The target is the archaeal signal recognition particle 19 kDa protein.

Target sequence: MKDYDHNIIWLDYFNKTLSRKKGRRLPKDKCVFDPSLNELIESSKAAGLQPTETDDQARYPRRSYVRSGYIILEKKSSKTKILNKISEKLVAKRAKQSK

Starting minibinder: SEEEEEKDPALNRAYNIFYDVLEDLAMKYPHLPTGRFFKRYEARIDAEVRRVKNLSDEEAERRLWRLLLRLIREEIRRLEREAGQ

Backbone model:
């Protein structure tokens, strides 16, 4: 009844520079420095998760003085599982770019 | 603390529920100055997160929403008193 059929995924979740209170949701070794929204979108698609909405002007609540951004995904599995799938692709993508 | 959450999965899960509630609150009330507000009430928030860590996700979410709405009312009253000075 209050079921959300979508997940909001903030860019901040994957940012190695942030504490958990500032928005990080994964251990730092599963995050990257200052990810971009485009990287999040590409990593989501690589994980088989198509964004239905994106917003590059949004401000994460505990950091409302800066813009960050989010994507909206259809709720196909738990948020934790979705975050880990995206993280895997994001970290791998960054590792390849360093070459 | 992050170290404490690493050693206590229930605490980590309870904080994730709180962060989800905070995000929903920010979407519903976009003019709330969430940063300074939550710094001011952090101790009470942390205490409630600890109290709910062994409850169901649904009950923890309800209690965290109730706390945040109460704190917002307290903050509004505080601001009104300051303006009346």
């Amino acid at each position: 009844m209050k079921d959300y059929d979508h997940n909001i995924i903030w860019l901040d979740y994957f940012n190695k520079t942030l504490s958990r209170k500032k928005g990080r949701r994964l251990p730092k070794d599963k995050c990257v420095f200052d990810p971009s929204l485009n990287e999040l979108i590409e990593s989501s698609k690589a994980a088989g998760l198509q964004p239905t909405e994106t917003d590059d002007q949004a401000r994460y609540p505990r950091r409302s003085y800066v813009r960050s951004g989010y994507i909206i995904l259809e709720k196909k599995s738990s948020k934790t599982k979705i975050l880990n799938k995206i993280s895997e692709k994001l970290v791998a993508k960054r590792a390849k770019q360093s070459k | 603390s992050e170290e404490e959450e690493e050693k206590d999965p229930a605490l980590n899960r309870a904080y994730n529920i709180f962060y989800d509630v905070l995000e929903d609150l920010a979407m519903k009330y976009p003019h709330l100055p969430t940063g300074r507000f939550f710094k001011r009430y952090e101790a009470r928030i942390d205490a409630e997160v600890r109290r709910v860590k062994n409850l169901s996700d649904e009950e923890a979410e309800r209690r965290l929403w109730r706390l945040l709405l109460r704190l917002i009312r307290e903050e509004i009253r505080r601001l009104e008193r300051e303006a009346g000075q």

All structures and outcomes here were predicted by computer, not measured in an assay.

The first variant combined Y15→R and E61→R, and its predicted interaction with the target suffered. On binder helix 2, Y15 had only grazed the target's R20, whereas the arginine lay against the target's K21, bringing like charges together. On helix 4, E61→R removed a salt bridge to the target's K2. The binder also shifted, and its E2 let go of target residues R20 and R24. Either added positive charge could have been responsible.

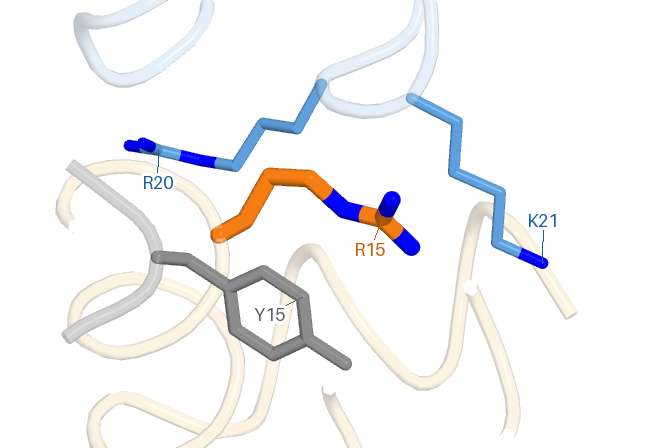
Y15→R beside target R20 and K21, with the old side chain in gray, the new one in orange and target residues in blue. The close-ups each come from a single predicted structure, whose polar contacts are dashed; only those that persist from model to model count as bonds in the text.

The modeled complex suggested that L22→V greatly loosened binding relative to the current lead, still the starting design. L22, on binder helix 2, had rested against the target's R62, and with valine the binder could not be placed reliably. Valine is shorter and less suited to helices, so it may have weakened both the packing and its support.

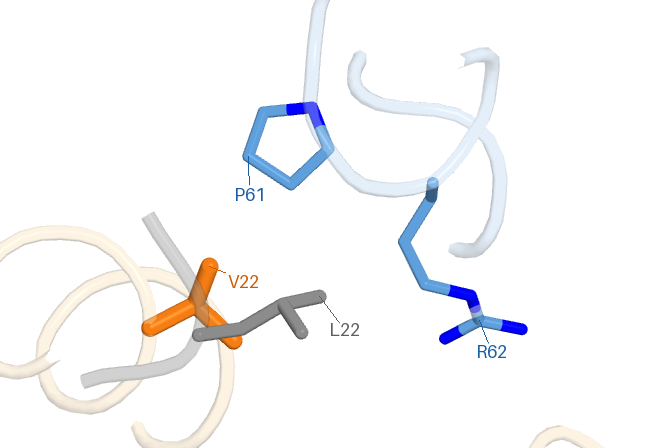
L22→V with target residues P61 and R62.

Pairing K39→E with E61→R probably made a much worse binder, according to the prediction. K39, on binder helix 3, had no lasting target contact, while E61 had paired with the target's K2. No dependable binding arrangement emerged. The earlier variant containing E61→R had still docked, which casts some suspicion on K39→E, though neither change was tested alone.

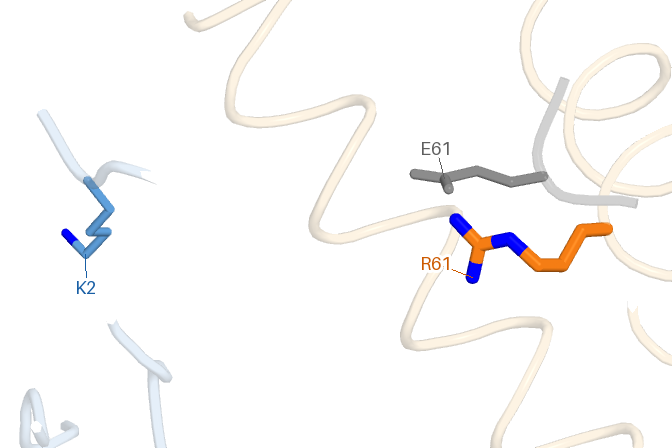
E61→R with the target's K2.

With N16→I and E42→D, the predicted interaction was severely undermined. The binder's N16 had hydrogen-bonded to target R20, and its E42 had formed a salt bridge with target K21. Isoleucine's side chain cannot hydrogen-bond, and aspartate keeps the charge but shortens the reach. Either loss might explain why the model found no convincing complex.

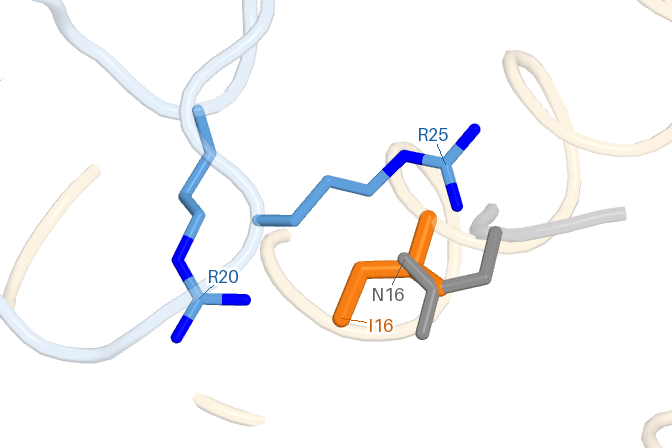
N16→I with target residues R20 and R25.

As for N16→H together with Y19→W, computed binding suffered badly. Y19, on binder helix 2, had nestled against the target's R20, K21 and R25, near the hydrogen bond from N16. With both replaced, the binder's position became uncertain. The bulkier side chains may have crowded this patch, but their effects could not be separated.

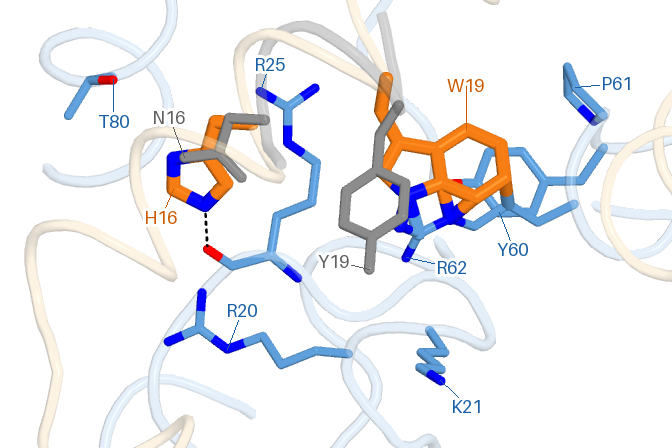
Y19→W and N16→H among target residues including R20, K21, R25 and Y60.

The predicted interaction between the target and the T34→L variant deteriorated sharply. T34, on binder helix 3, had made a hydrogen bond to the backbone of target P61. Leucine is larger and lacks a hydroxyl, and this variant had no clear docking position. A small polar side chain seemed to suit that target loop better.

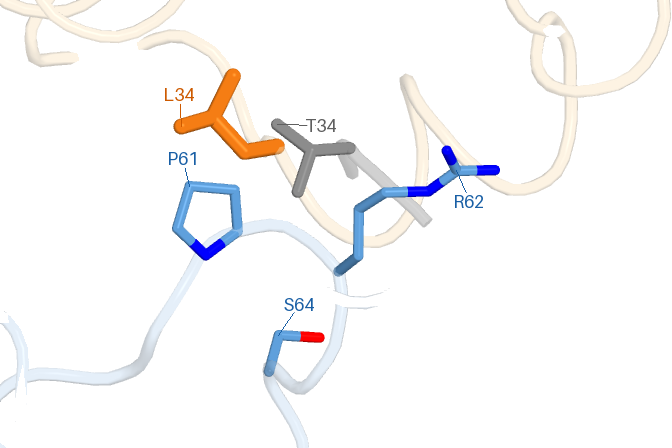
T34→L with target residues P61, R62 and S64.

Modeling suggested that N16→S plus T34→R left binding far looser than in the current lead. The original residues had hydrogen-bonded to the target's R20 and P61 backbone, respectively, and their replacements yielded no trustworthy structure. Serine may have been too short, or arginine unwelcome near the target's positive R62.

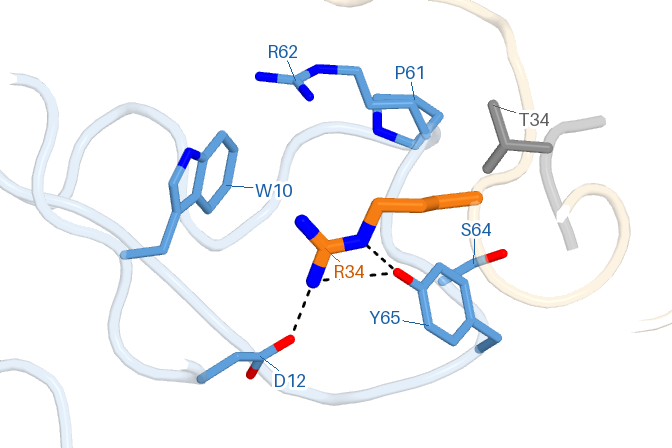
T34→R with target residues including P61, R62 and S64.

The forecast for L22→F with M27→L was a much worse binder. The binder's L22 had leaned on target R62, while its M27 only brushed target I8 and Y70. The model could not settle on a placement for this variant. A rigid ring might fit poorly where leucine sat, although the methionine change could also have contributed.

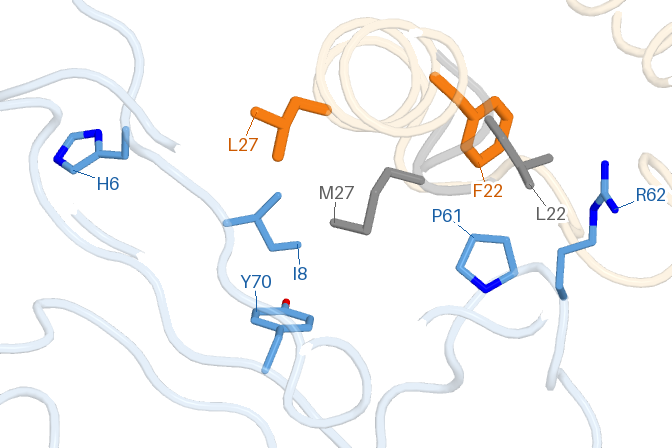
L22→F and M27→L with target residues including I8, P61, R62 and Y70.

Due to Y19→D and E42→Y, the modeled interaction was heavily undermined. The pair removed both the ring that lay against the target's R20, K21 and R25 and the acid that paired with its K21. No reliable complex remained to inspect, so lost packing and lost charge pairing were both plausible causes.

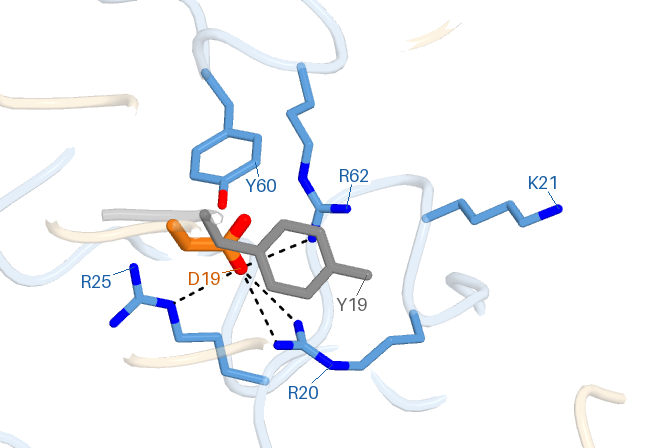
Y19→D with target residues R20, K21, R25, Y60 and R62.

In the case of D24→V, predicted binding suffered. Neither side chain at this helix 2 position kept up a contact with the target. The binder shifted, its E6 gaining a salt bridge to target R24 and its N12 a backbone hydrogen bond to target R20. Those contacts did not explain the decline.

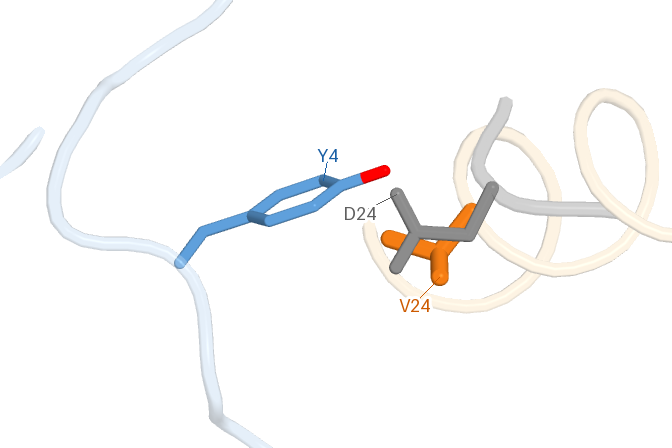
D24→V with the target's Y4.

The computed interaction between the target and the E5→A variant weakened. On binder helix 1, alanine still touched the target's R20 but could not keep glutamate's salt bridge to it. The binder's E6 and N12 picked up polar contacts, apparently too little to repay the lost charge pair.

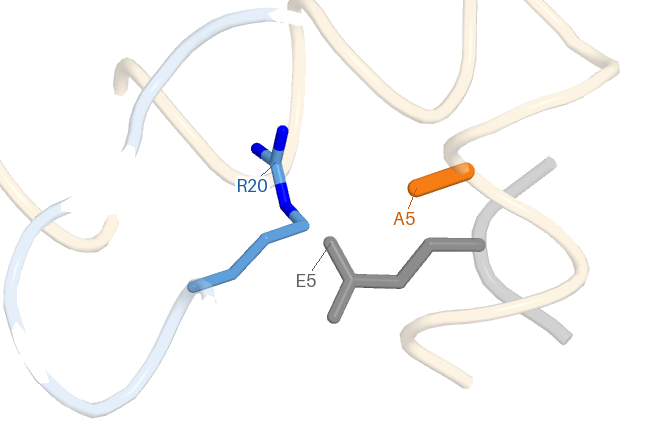
E5→A with the target's R20.

The modeled complex indicated that E2→Q loosened binding. The binder's E2 had lain against target R20, hydrogen-bonded to its backbone and formed a salt bridge with target R24. Glutamine merely skimmed the target's S19, R20 and K21. Since the side chains are similar in size, negative charge probably helped hold this end of helix 1 in place.

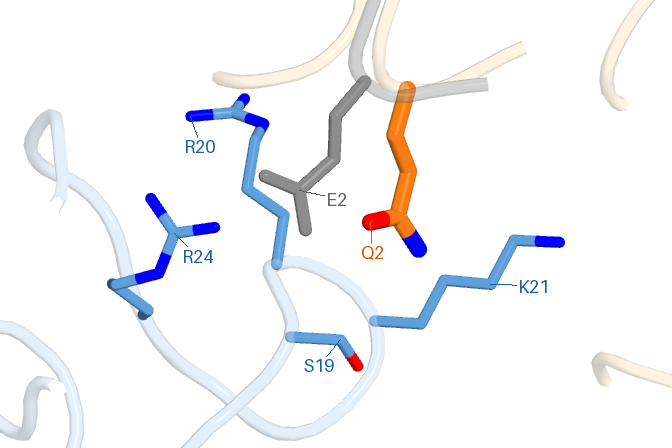
E2→Q with target residues S19, R20, K21 and R24.

Combining E23→M and G35→L gave what was expected to be a far worse binder. E23, on binder helix 2, had packed against and hydrogen-bonded to the target's Y13 and Y60 while forming salt bridges with its R25 and K79. Methionine could preserve little beyond the packing. The binder's G35 had no persistent contact, but added bulk there may also have contributed to the lack of a credible complex.

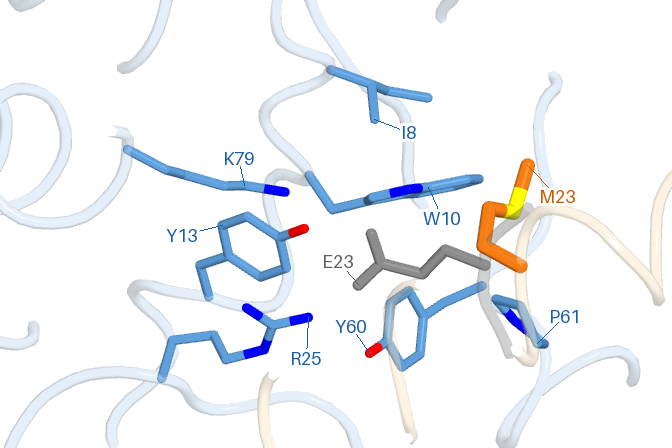
E23→M overlaid on the earlier design's pose, with target residues including Y13, R25, Y60 and K79.

With Y19→D alone, the predicted interaction was deeply undermined, and the binder again had no well-defined position. An acid might look attractive beside the target's R20, K21 and R25. However, arginine and lysine also offer long hydrocarbon stems for packing, and aspartate probably could not cover them as the tyrosine ring had.

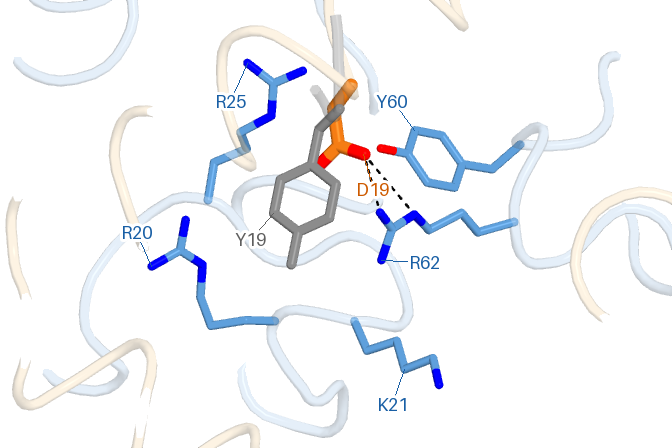
Y19→D amid the target's R20, K21, R25, Y60 and R62.

When it came to N12→Y with N16→S, modeled binding fell steeply. The binder's N12 had made only glancing contact with target R20, to which N16 hydrogen-bonded, and the variant could not be docked with confidence. Every change at binder position 16 so far had fared poorly, but always with a partner, leaving its own share unknown.

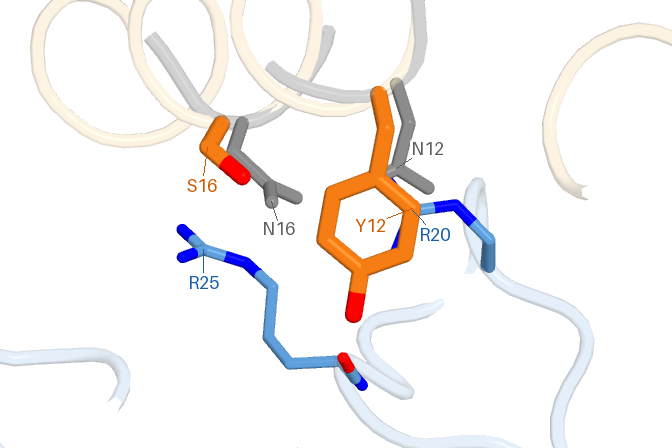
N12→Y and N16→S overlaid on the earlier design's pose, with target R20 and R25.

The next variant carried F18→Y and Y19→H, and its predicted interaction with the target benefited greatly. It became the current lead. Where Y19 had only packed, H19 hydrogen-bonded to the target backbone at R20, K21 and G23 and to target Y60, while fitting against K22, G23 and Y60. Histidine's compact ring can both donate and accept hydrogen bonds, which plausibly suited this exposed backbone.

The binder's F18 had lacked a regular contact, and Y18 just brushed the target's K21 and R62. On binder helix 1, E2 moved to target K28 while E6 took over the salt bridge to target R24. The contacts pointed toward histidine, but no variant isolated its contribution.

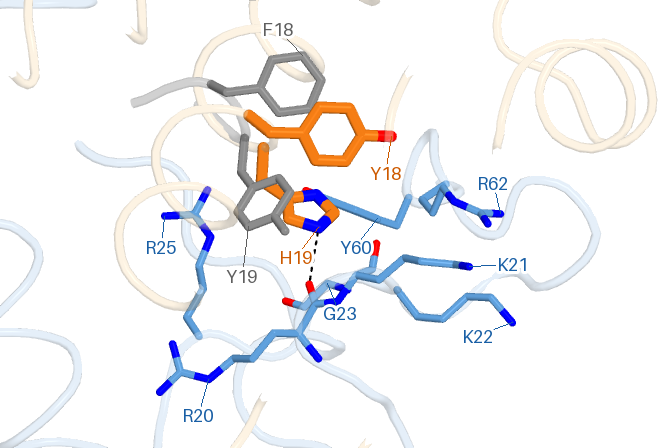
Y19→H and F18→Y with target residues including R20, K21, G23, Y60 and R62.

Added to this new lead, N16→Q and F38→I loosened binding considerably in the model. The binder's N16 had been lightly touching target R20 and R25, and glutamine settled against R25. On helix 3, F38 had covered the target's P61 and R62, but isoleucine reached only R62. The binder's H19 also lost its hydrogen bonds to the target backbone at R20 and G23, suggesting that the damage spread beyond the changed positions.

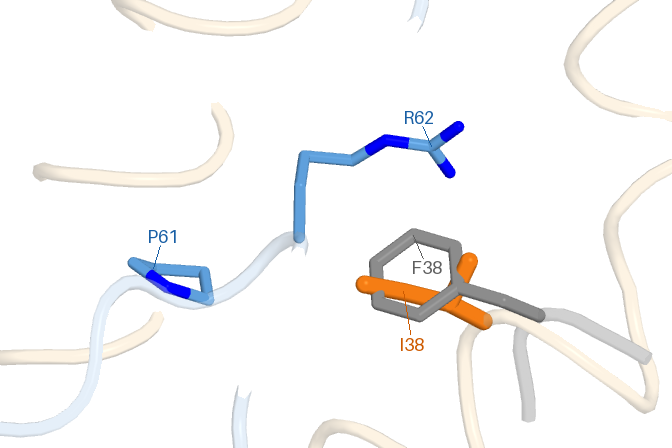
F38→I with target residues P61 and R62.

Y15→E with Y18→E was predicted to make a far worse binder than the current lead. Y15 had rested on the target's R20 and K21, with Y18 at the fringe of the interface. The glutamates formed salt bridges to target R20 and R62, respectively, but the binder's H19 lost its hydrogen bonds to target G23 and Y60. New charge pairs apparently could not compensate for the missing rings and the disturbed histidine.

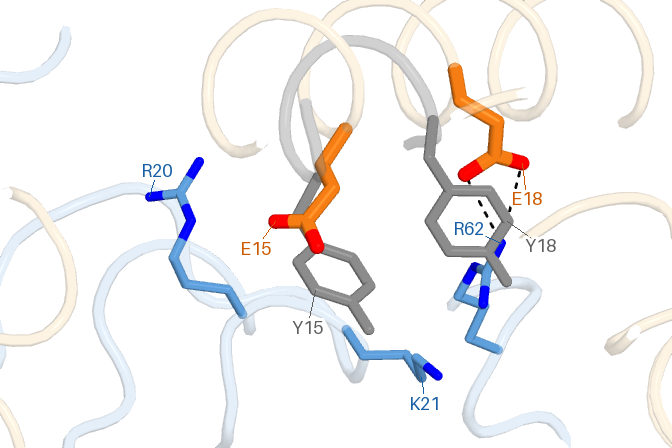
Y15→E and Y18→E with target residues R20, K21 and R62.

Due to N12→S, the predicted interaction was reinforced, and this variant became the current lead. On binder helix 2, N12 had pressed against target R20, which serine hardly touched. Meanwhile, the binder's E5 gained packing against R20 and a hydrogen bond to its backbone, and E6 settled against target K28. The smaller side chain may have made room for helix 1 to engage.

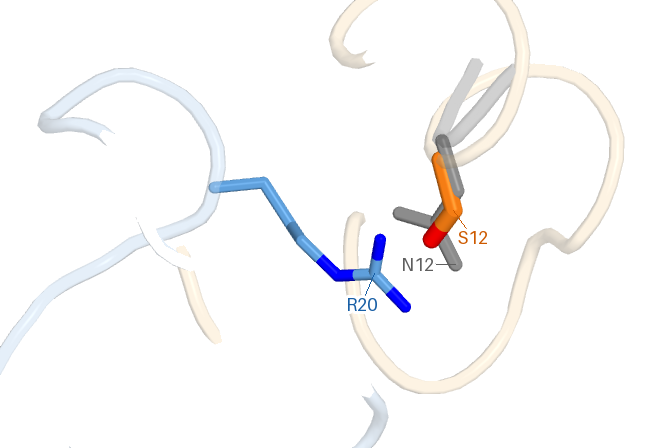
N12→S with the target's R20.

That variant was the best overall, carrying N12→S, F18→Y and Y19→H. Its interface was confidently modeled, and its predicted binding was far better than that of the starting design.

Final sequence: SEEEEEKDPALSRAYNIYHDVLEDLAMKYPHLPTGRFFKRYEARIDAEVRRVKNLSDEEAERRLWRLLLRLIREEIRRLEREAGQ

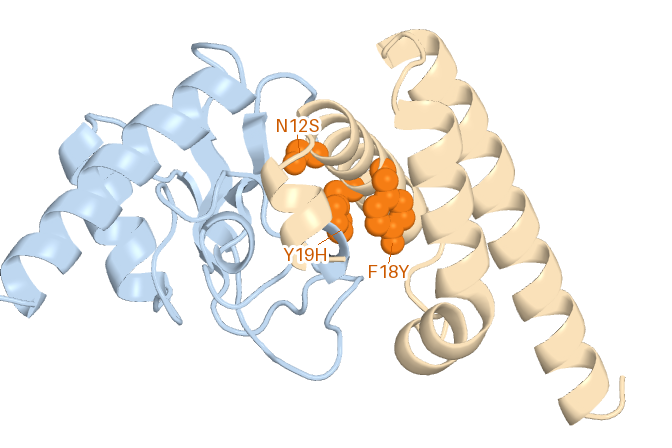
The final complex, with the target in pale blue, the binder in pale orange and side chains that differ from the start as orange spheres.

For this target, the predictions favored acidic side chains around a closely fitted center. That center was binder position 19, where histidine, introduced alongside Y18, hydrogen-bonded to the target's backbone and Y60. Nearby, the binder's E23 linked the target's Y13, Y60, R25 and K79. Other binder acids met the surrounding positive charges: E2 paired with target K28, E6 with R24, D20 with R25, E42 with K21 and R62, and D46 with K21.

Along the target's P61 to S64 loop, the favored design had packing from L22, A26 and F38, plus hydrogen bonds from the small, polar T34. Around target R20, it offered glutamate at binder position 5, a small serine at 12, an aromatic ring at 15 and a hydrogen-bonding asparagine at 16.

Single changes argued against neutralizing the binder's E2 or E5, putting valine at 22 or 24, placing leucine at 34, or using aspartate at 19. Paired changes cautioned, less directly, against adding arginine near the target's basic residues or trading interface rings for acids. Matching this target's charge appeared to help only where packing and backbone hydrogen bonds were preserved.